A binder at this site has to satisfy two kinds of chemistry at once. Nonpolar side chains on the target offer surface to bury, but they lie among charged residues and exposed loop backbone, which need polar partners once water is pushed aside. The target is an ATP-binding cassette domain-containing protein from Actinomycetes, possibly a single domain of it, and the binder is a 77-residue minibinder. All structures and binding outcomes here are computed, not measured at the bench.

Target sequence: MLDDVDEHLHAGGVTAVAGPSGSGKSTLLRLLNRLAEPTSGRVLFGGRDVRELDVLELRRSAVLVPQRATPLTEDVFAEVRVAAPALSDTEVAALLARVALDAGALRGRSPASLSGGELQRLCLARALAVSPRVLLLDEPTSALDPRSGDAVDEVIRGLVRDGLSVVLVSHDVVRAGRVADDVLVLHEGRVTARGPAGSLDLRHELLSPPGDGHSHDADDPRSHGGSHAPHRHVPEEGT

Starting binder: MDIYEFFEKIHDKVENGEEISISDLRRFYRILINLGIIDEKDDDEIVLTDDGSDKFKISKKDFRKAKQKVYRKMILN

Structure prediction before any mutation:
């Protein structure tokens, strides 16, 4: 699906990959995780071709969290421990707290009893248990109501403040633009735009046809002069 | 279909007690071999019926164990 991909993905902060369904977003994440290969070109991460990375270094460096949060165990604490069985209960509780889950409330519970938003954050905690440097998130909020999605976004920003790098894919361009530092726009397997999140009209970039090499300049009448992310209300108490 | 979407499909079938086609079972087996979880000559983790059926079942327990092994291999090794 990815043709002529010749891009440099930078470590640090949040990079969002935006684009319509079928644009190659999930394929790019799989390439970073070495589950796919580009048709042509190469992808650099931190200045290195992802094909040249040692498998163990890549797995310790980057962890993929897929779109559908699928439990691997029947117990929340066991879920966090799947790839880190030596973690103490205190360490598991600390990882759950990093994703805004209360270990006391969840001790002894099955992942199947969790809401979709809670399960998504549990899968983030499971990924964090191996101390990654990079999280690769595939549509992390697409199946969530706005309040649950906001909670996941706050978790992601907190993880980045703690020193993680995040690459996420999203078709929700408004949300992606609000959480990201940098945006990469894919269209039909090709990168058509990139830049700091505040410098792009993400809806315009997604609707622009690829292929003329001169689109997207500053005098486009559909460009916006300010922030293109709408504000969201804080979640309501007591629901 | 990528590996995560495939495992979601098998997960749904296992949870519902549904049979799995021979082609899906072969792909599941290839994934385990490619990850080094089982040997290419080791087929004792898959039960095939001799009645000529192209359909199989995987227990929830066995599939869960396989998923955990796959996750560890993709993350740690």
């Amino acid at each position: 699906m990815l043709d002529d991909v010749d891009e440099h993905l930078h470590a640090g902060g949040v990079t969002a990959v935006a684009g319509p369904s079928g644009s190659g977003k999930s394929t790019l994440l799989r390439l970073l995780n070495r589950l796919a290969e580009p048709t042509s070109g190469r992808v650099l991460f931190g200045g290195r071709d992802v094909r040249e990375l040692d498998v163990l270094e890549l797995r310790r460096s980057a962890v993929l969290v897929p779109q559908r949060a699928t439990p691997l165990t029947e117990d929340v604490f066991a879920e966090v421990r799947v790839a880190a069985p030596a973690l103490s209960d205190t360490e598991v509780a600390a990882l759950l707290a990093r994703v805004a889950l209360d270990a006391g409330a969840l001790r002894g519970r099955s992942p199947a009893s969790l809401s979709g938003g809670e399960l998504q954050r549990l899968c983030l905690a499971r990924a964090l248990a191996v101390s990654p440097r990079v999280l690769l998130l595939d549509e992390p909020t697409s199946a969530l109501d706005p309040r649950s999605g906001d909670a996941v976004d706050e978790v992601i920003r907190g993880l980045v403040r703690d020193g993680l790098s995040v690459v996420l894919v999203s078709h929700d361009v408004v949300r992606a633009g609000r959480v990201a530092d940098d945006v990469l726009v894919l269209h039909e397997g090709r990168v058509t735009a990139r830049g700091p999140a505040g410098s792009l009209d993400l809806r315009h970039e997604l609707l622009s046809p690829p292929g003329d090499g001169h689109s997207h300049d500053a005098d486009d009448p559909r460009s916006h002069g300010g922030s293109h992310a709408p504000h969201r209300h804080v979640p309501e108490e007591g629901t | 279909m990528d590996i995560y979407e495939f495992f979601e499909k098998i997960h749904d079938k296992v949870e519902n007690g549904e049979e799995i086609s021979i082609s899906d079972l072969r792909r599941f087996y290839r994934i385990l071999i490619n990850l080094g979880i089982i040997d290419e000559k080791d087929d004792d983790e898959i039960v095939l019926t001799d009645d000529g059926s192209d359909k199989f079942k995987i227990s929830k327990k066995d599939f869960r164990k396989a998923k955990q092994k796959v996750y560890r291999k993709m993350i740690l090794n």

In the starting model, binder D2 forms a salt bridge with target R30, while Y4, E8, H11 and D12 of helix 1 run along the target from L64 to T70. Helix 4 supplies most of the other contacts, with binder Y71 resting against target L72, V82, A83 and R126. Each variant is built on, and compared with, the best design so far, called the template.

Benchmarked against the template, the H11→Y variant ranks lower for predicted binding. Binder H11 lies against target T70, and with tyrosine there the binder cannot be placed reliably. The larger ring may fit poorly, but there are no new contacts to confirm it.

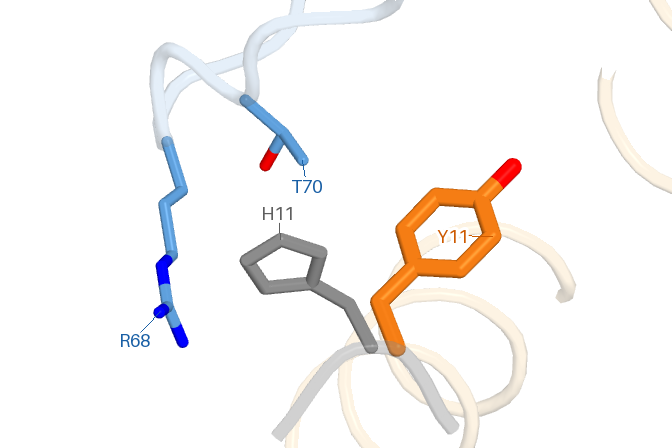
H11→Y is overlaid on the earlier pose near target R68 and T70, with the old side chain gray, the new one orange and target residues blue. These views use one predicted model apiece and draw its polar contacts as dashes; some don't hold up in repeat predictions, and the text doesn't count them.

The bottom line on H11→F/D12→N/M74→I is poorer predicted binding. In the template, binder D12 forms a salt bridge with target R68, which neutral asparagine cannot do, and the backbone of binder M74 hydrogen-bonds to target R59. With three edits and no trustworthy pose, the cause stays open.

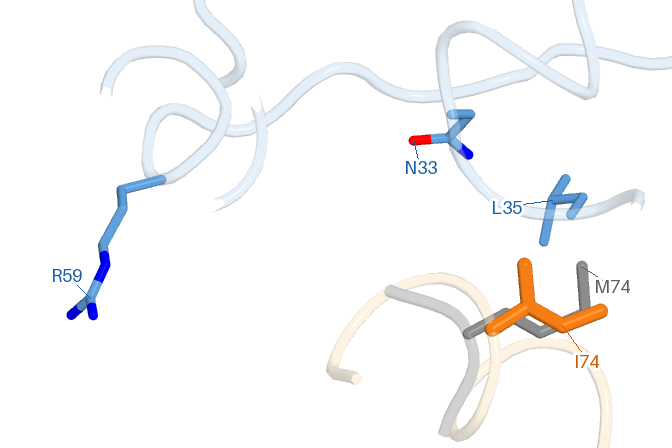
M74→I is shown with target N33, L35 and R59.

On the prediction alone, H11→L/N77→Y may well bind less tightly than the template. Leucine removes the ring beside target T70, and tyrosine enlarges the binder's last residue, which only grazes target L56. The pose is again uncertain, so neither edit can be singled out.

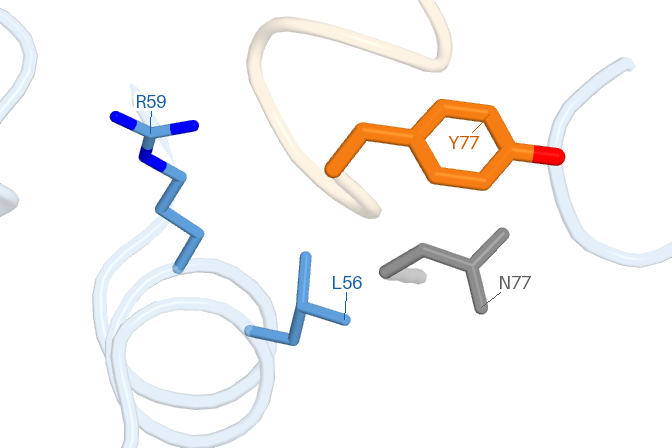
N77→Y is shown with target L56 and R59.

Owing to Y4→W/E8→Y/M74→D, the modelled complex weakens. Binder Y4 originally touches target L35, L64 and P66, and binder E8 hydrogen-bonds to the backbone of target R68. Two bulkier rings could crowd this stretch, though the new charge at binder position 74 may also matter, and no dependable pose emerges.

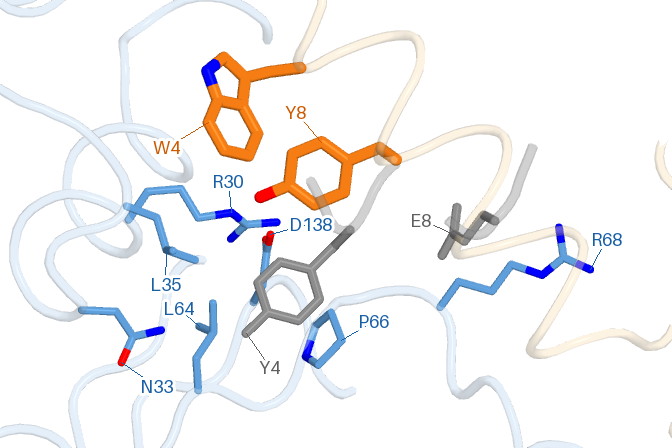
Y4→W/E8→Y is overlaid on the earlier pose, among target residues including L35, L64, P66 and R68.

E8→A is evaluated for its effect on predicted binding, and the call is strongly favorable. Alanine gives up the hydrogen bond to target R68 but still touches that residue, and binder K67 gains a hydrogen bond to target T70. Alanine suits helices and carries no charge to strip of water, so it plausibly lets the binder settle more comfortably. A hydrogen bond in a model is not always worth its cost. This variant becomes the template.

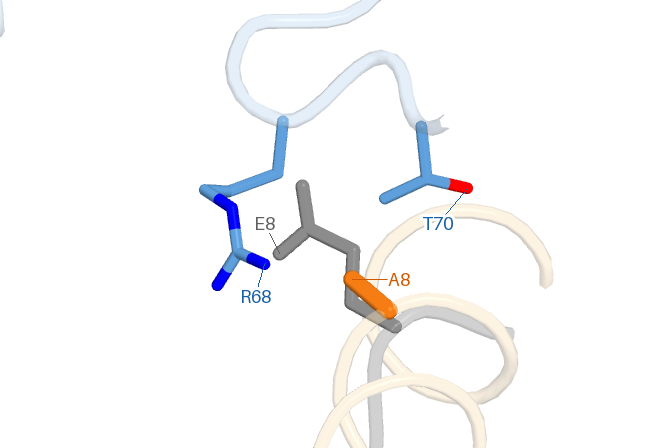
E8→A is shown with target R68 and T70.

Set against the new template, N16→D ranks about equally for predicted binding. Neither residue at this helix 1 position keeps a contact with the target, which fits the indifference to the added charge. The template retains N16.

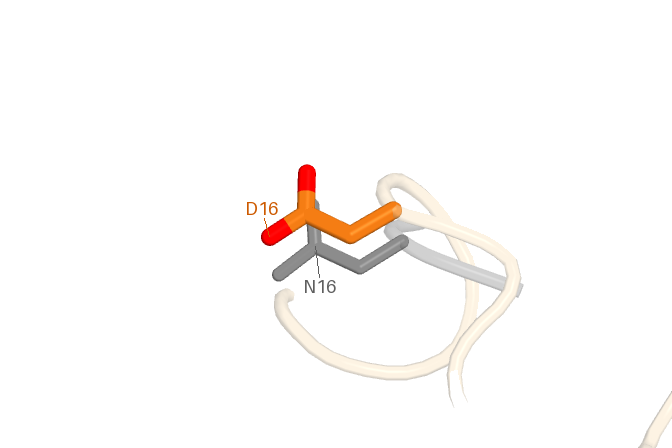
N16→D is shown, with no target residue close enough to draw.

For E15→K, the bottom line is much poorer predicted binding. Neither side chain at this helix 1 position steadily touches the target, yet binder K67 loses its hydrogen bond to target T70. Direct contacts do not explain the drop. Reversing a charge might disturb the helix or weaken longer-range attraction to the target's arginines.

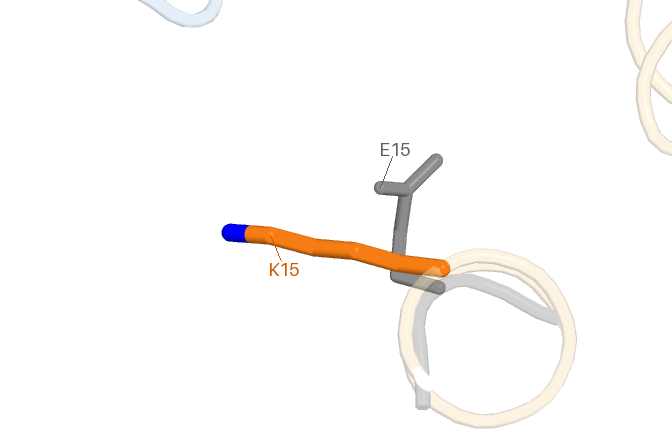
E15→K is shown without target residues, none being near enough.

Judged by the prediction, D12→N/R72→V may well bind far less tightly than the template. Asparagine removes the charge that pairs with target R68. On helix 4, valine replaces an arginine that hydrogen-bonds to the backbone of target V82 and lies along V82 and A83. Either loss could matter, and the variant has no reliable pose.

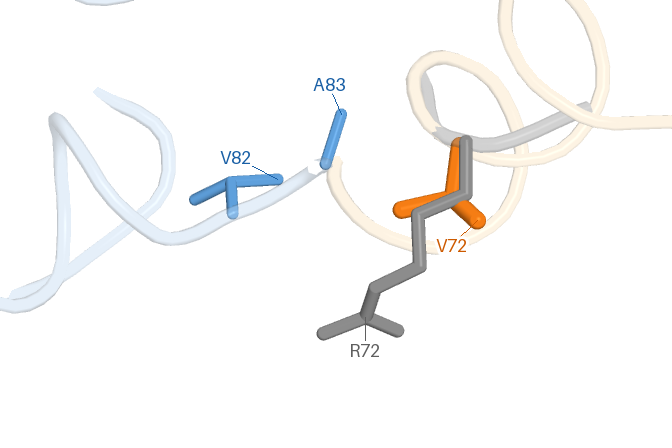
R72→V is shown with target V82 and A83.

With H11→F/D12→F, the predicted complex weakens sharply. Two nonpolar rings replace the polar residues facing target T70 and R68, and the binder's placement becomes uncertain. Leaving that arginine without its acidic partner is one likely cost, and crowding is another.

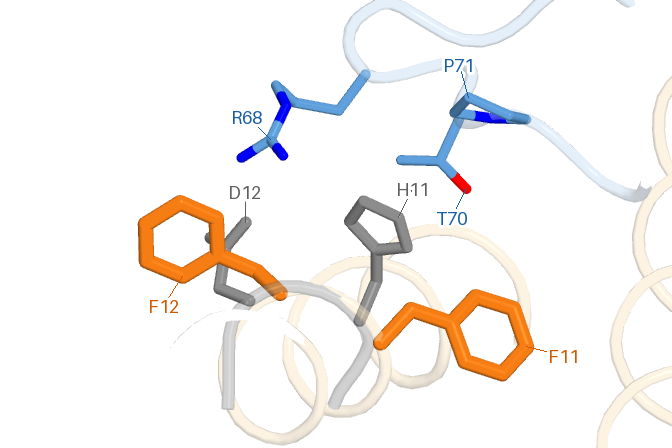
H11→F/D12→F is overlaid on the earlier pose beside target R68, T70 and P71.

When Y4→E/D12→E is evaluated for predicted binding, the call is unfavorable. Binder E12 preserves the salt bridge with target R68, while binder E4 touches target P66 but no longer L64. A carboxylate seems a poor substitute for a ring on this nonpolar patch, although the longer acid at position 12 may contribute.

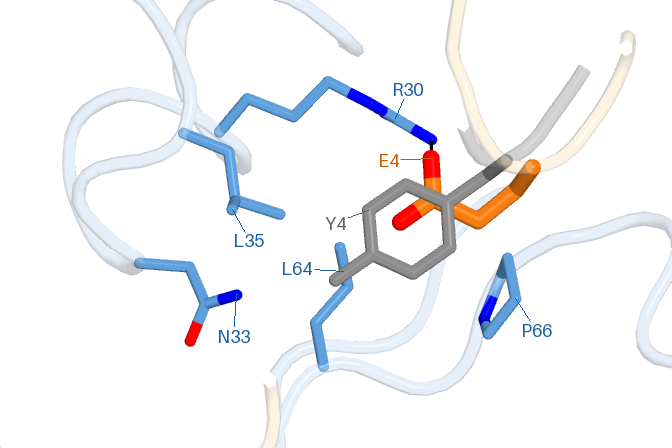
Y4→E is shown with target R30, N33, L35, L64 and P66.

Compared with the template, N77→Q ranks about the same for predicted binding. The binder's terminal asparagine only brushes target L56 and R59, and glutamine makes no lasting contact, so little appears to be at stake. The edit is not kept.

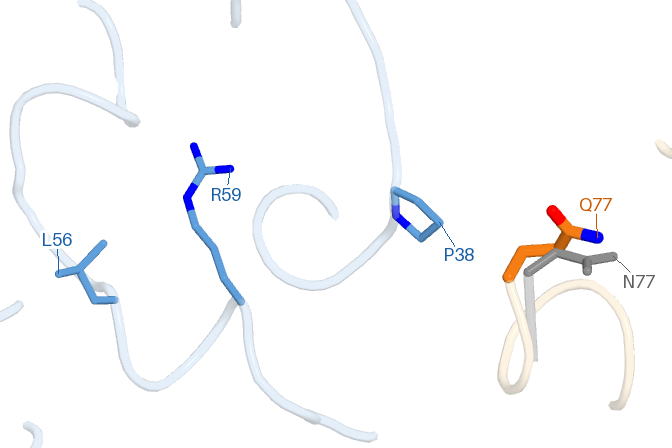
N77→Q is shown with target P38, L56 and R59.

The upshot of Q68→M is poorer predicted binding. Binder Q68, on helix 4, touches target L72 and V82 and hydrogen-bonds to the L72 backbone. Methionine keeps only the V82 contact. Elsewhere, the backbone of binder L76 gains a hydrogen bond to target R60, and binder I75 leaves target V63. The amide probably matters because it satisfies loop backbone in a way methionine cannot.

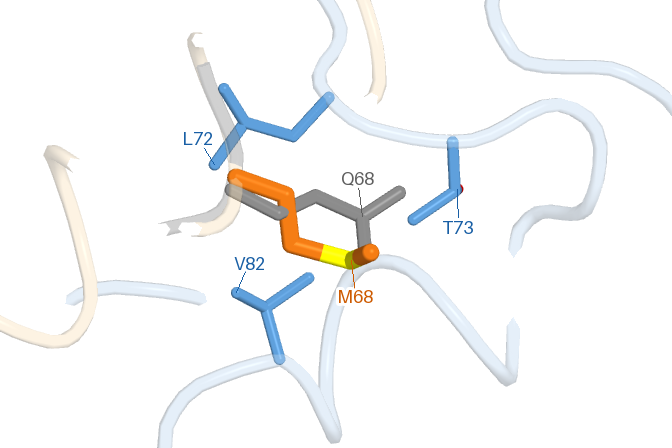
Q68→M is shown with target L72, T73 and V82.

Taken alone, I46→L is expected to bind about as tightly as the template. It swaps one nonpolar isomer for another in a binder loop, where neither holds any contact with the target. The template stays as it is.

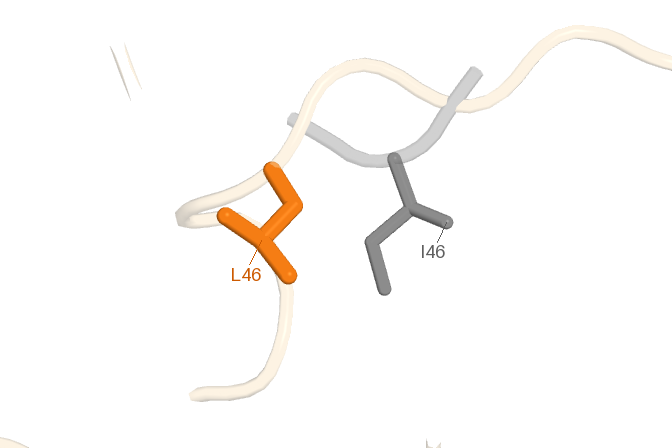
I46→L is shown, with no target residue in drawing range.

Owing to K67→H/I75→L/N77→F, the modelled complex strengthens. On helix 4, H67 stays against target L72 but lacks the lysine's hydrogen bonds to target T70 and the P71 backbone. Binder L75 keeps target V63 and loses V130, while binder F77 finds no steady partner. Binder H11 now also reaches target P71, although binder R64 and L76 part from target L72 and A83, respectively. These contacts do not readily explain the gain or assign it to one edit. All three pass into the template.

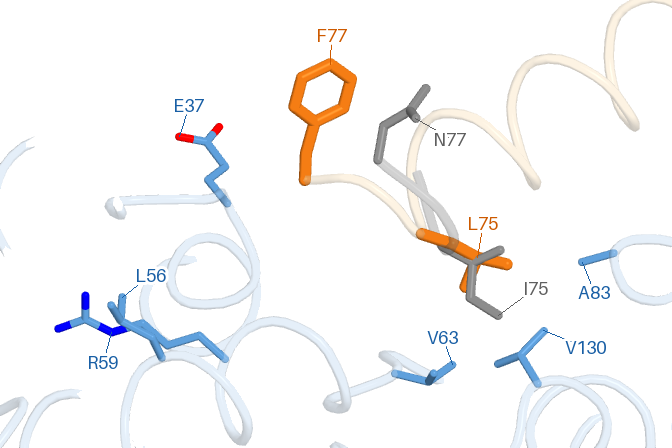
I75→L/N77→F is shown among target residues including L56, R59, V63 and V130.

D12→E/R72→S is assessed for predicted binding, and the call is strongly unfavorable. The salt bridge to target R68 survives, but serine only skims target V82 and A83, the hydrogen bond to the V82 backbone disappears, and the binder shifts. The contacts point toward the loss of binder R72, though no variant isolates it.

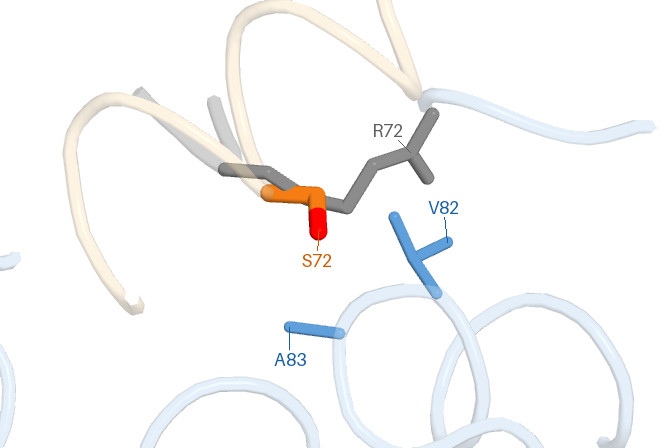
R72→S is shown with target V82 and A83.

Benchmarked against the template, H11→Y/G52→K/H67→M ranks lower for predicted binding. Binder Y11 keeps the histidine's contacts and adds a hydrogen bond to the backbone of target P71, but binder M67 hardly reaches target L72. Binder loop position 52 has no steady contact before or after. The binder moves, its R64 trading packing against target E74 for L72 and its L75 meeting target R59 and R60, while its Y4 and A8 lose target L64 and R68, respectively. Local gains may come at the price of fit elsewhere.

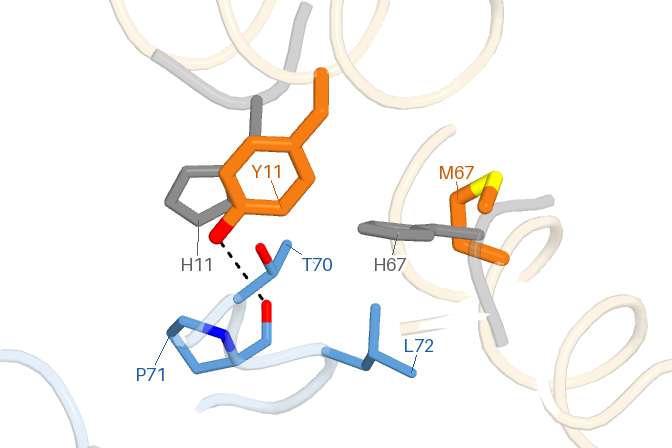
H11→Y/H67→M is shown with target T70, P71 and L72.

The bottom line on L75→V/F77→Q is improved predicted binding. Valine still touches target V63, and binder position 77 remains unengaged. Between them, binder L76 gains contacts with target A83 and V130. A smaller neighbor may give that leucine room, and a polar terminus may suit water better than an exposed ring, but the two effects cannot be separated. Both edits join the template.

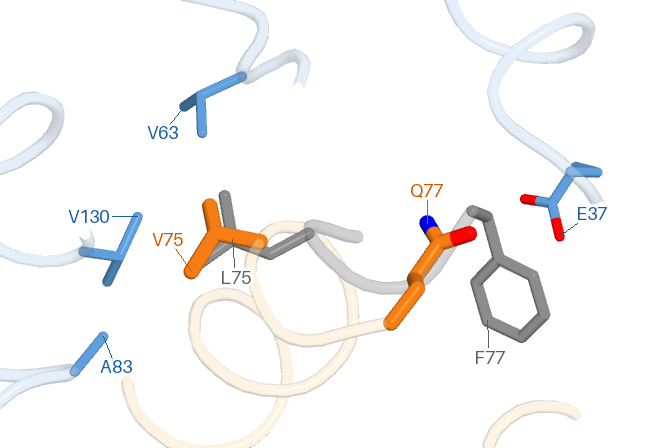
L75→V/F77→Q is shown with target E37, V63, A83 and V130.

Taken alone, H67→K may well bind less tightly than the template, according to the prediction. Lysine stays against target L72 and restores the hydrogen bond to the P71 backbone, and binder R64 regains target L72 and T73. However, binder H11 loses target P71. This single edit supports histidine in the present setting, perhaps because it helps H11 settle against the target's loop.

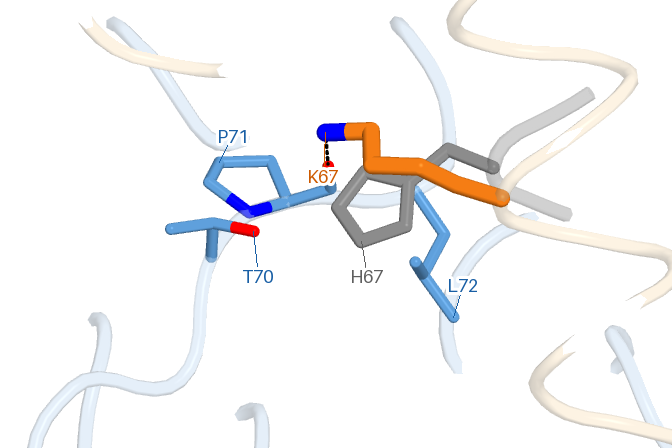
H67→K is shown with target T70, P71 and L72.

The best design overall is therefore the template carrying E8→A/K67→H/I75→V/N77→Q relative to the start. It ranks far above the starting binder for predicted binding, and its interface is modelled with confidence.

Final binder: MDIYEFFAKIHDKVENGEEISISDLRRFYRILINLGIIDEKDDDEIVLTDDGSDKFKISKKDFRKAHQKVYRKMVLQ

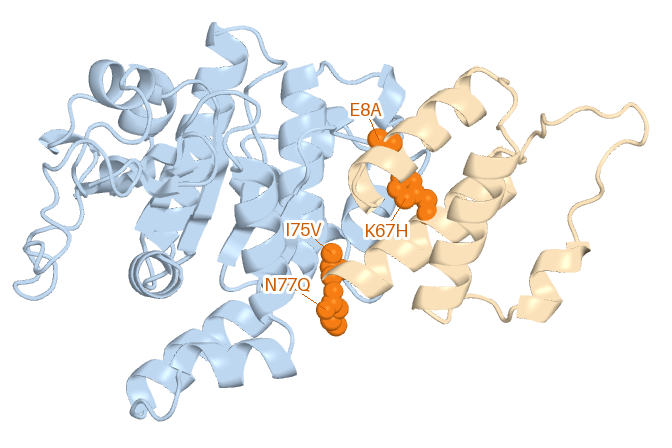
The final complex is shown with the target pale blue, the binder pale orange and the side chains that differ from the start as orange spheres.

Along binder helix 1, the predictions favor tyrosine at position 4 over target L64 and P66, a small alanine at 8 beside target R68, histidine at 11 against target T70 and P71, and aspartate at 12 to pair with R68. The alanine has the clearest support, since it gives a large predicted gain by itself. Salt bridges from binder D2 to target R30 and from binder R64 to target E74 flank these contacts, though neither position is ever edited.

Along helix 4, they favor histidine at 67 against target L72, with glutamine at 68 and arginine at 72, which combine nonpolar contact with hydrogen bonds to the backbone of target L72 and V82, respectively. Binder Y71, also unedited, covers target L72, V82, A83 and R126. A compact valine at 75 and leucine at 76 complete the interface over target V63, A83 and V130.

The predictions disfavor lysine at binder position 15 and methionine at 68. Every variant that replaces binder Y4, H11, D12 or R72 also falls behind, although most of that evidence comes from combined edits. Overall, they favor side chains that let both helices sit well together, even when that means giving up an individual hydrogen bond.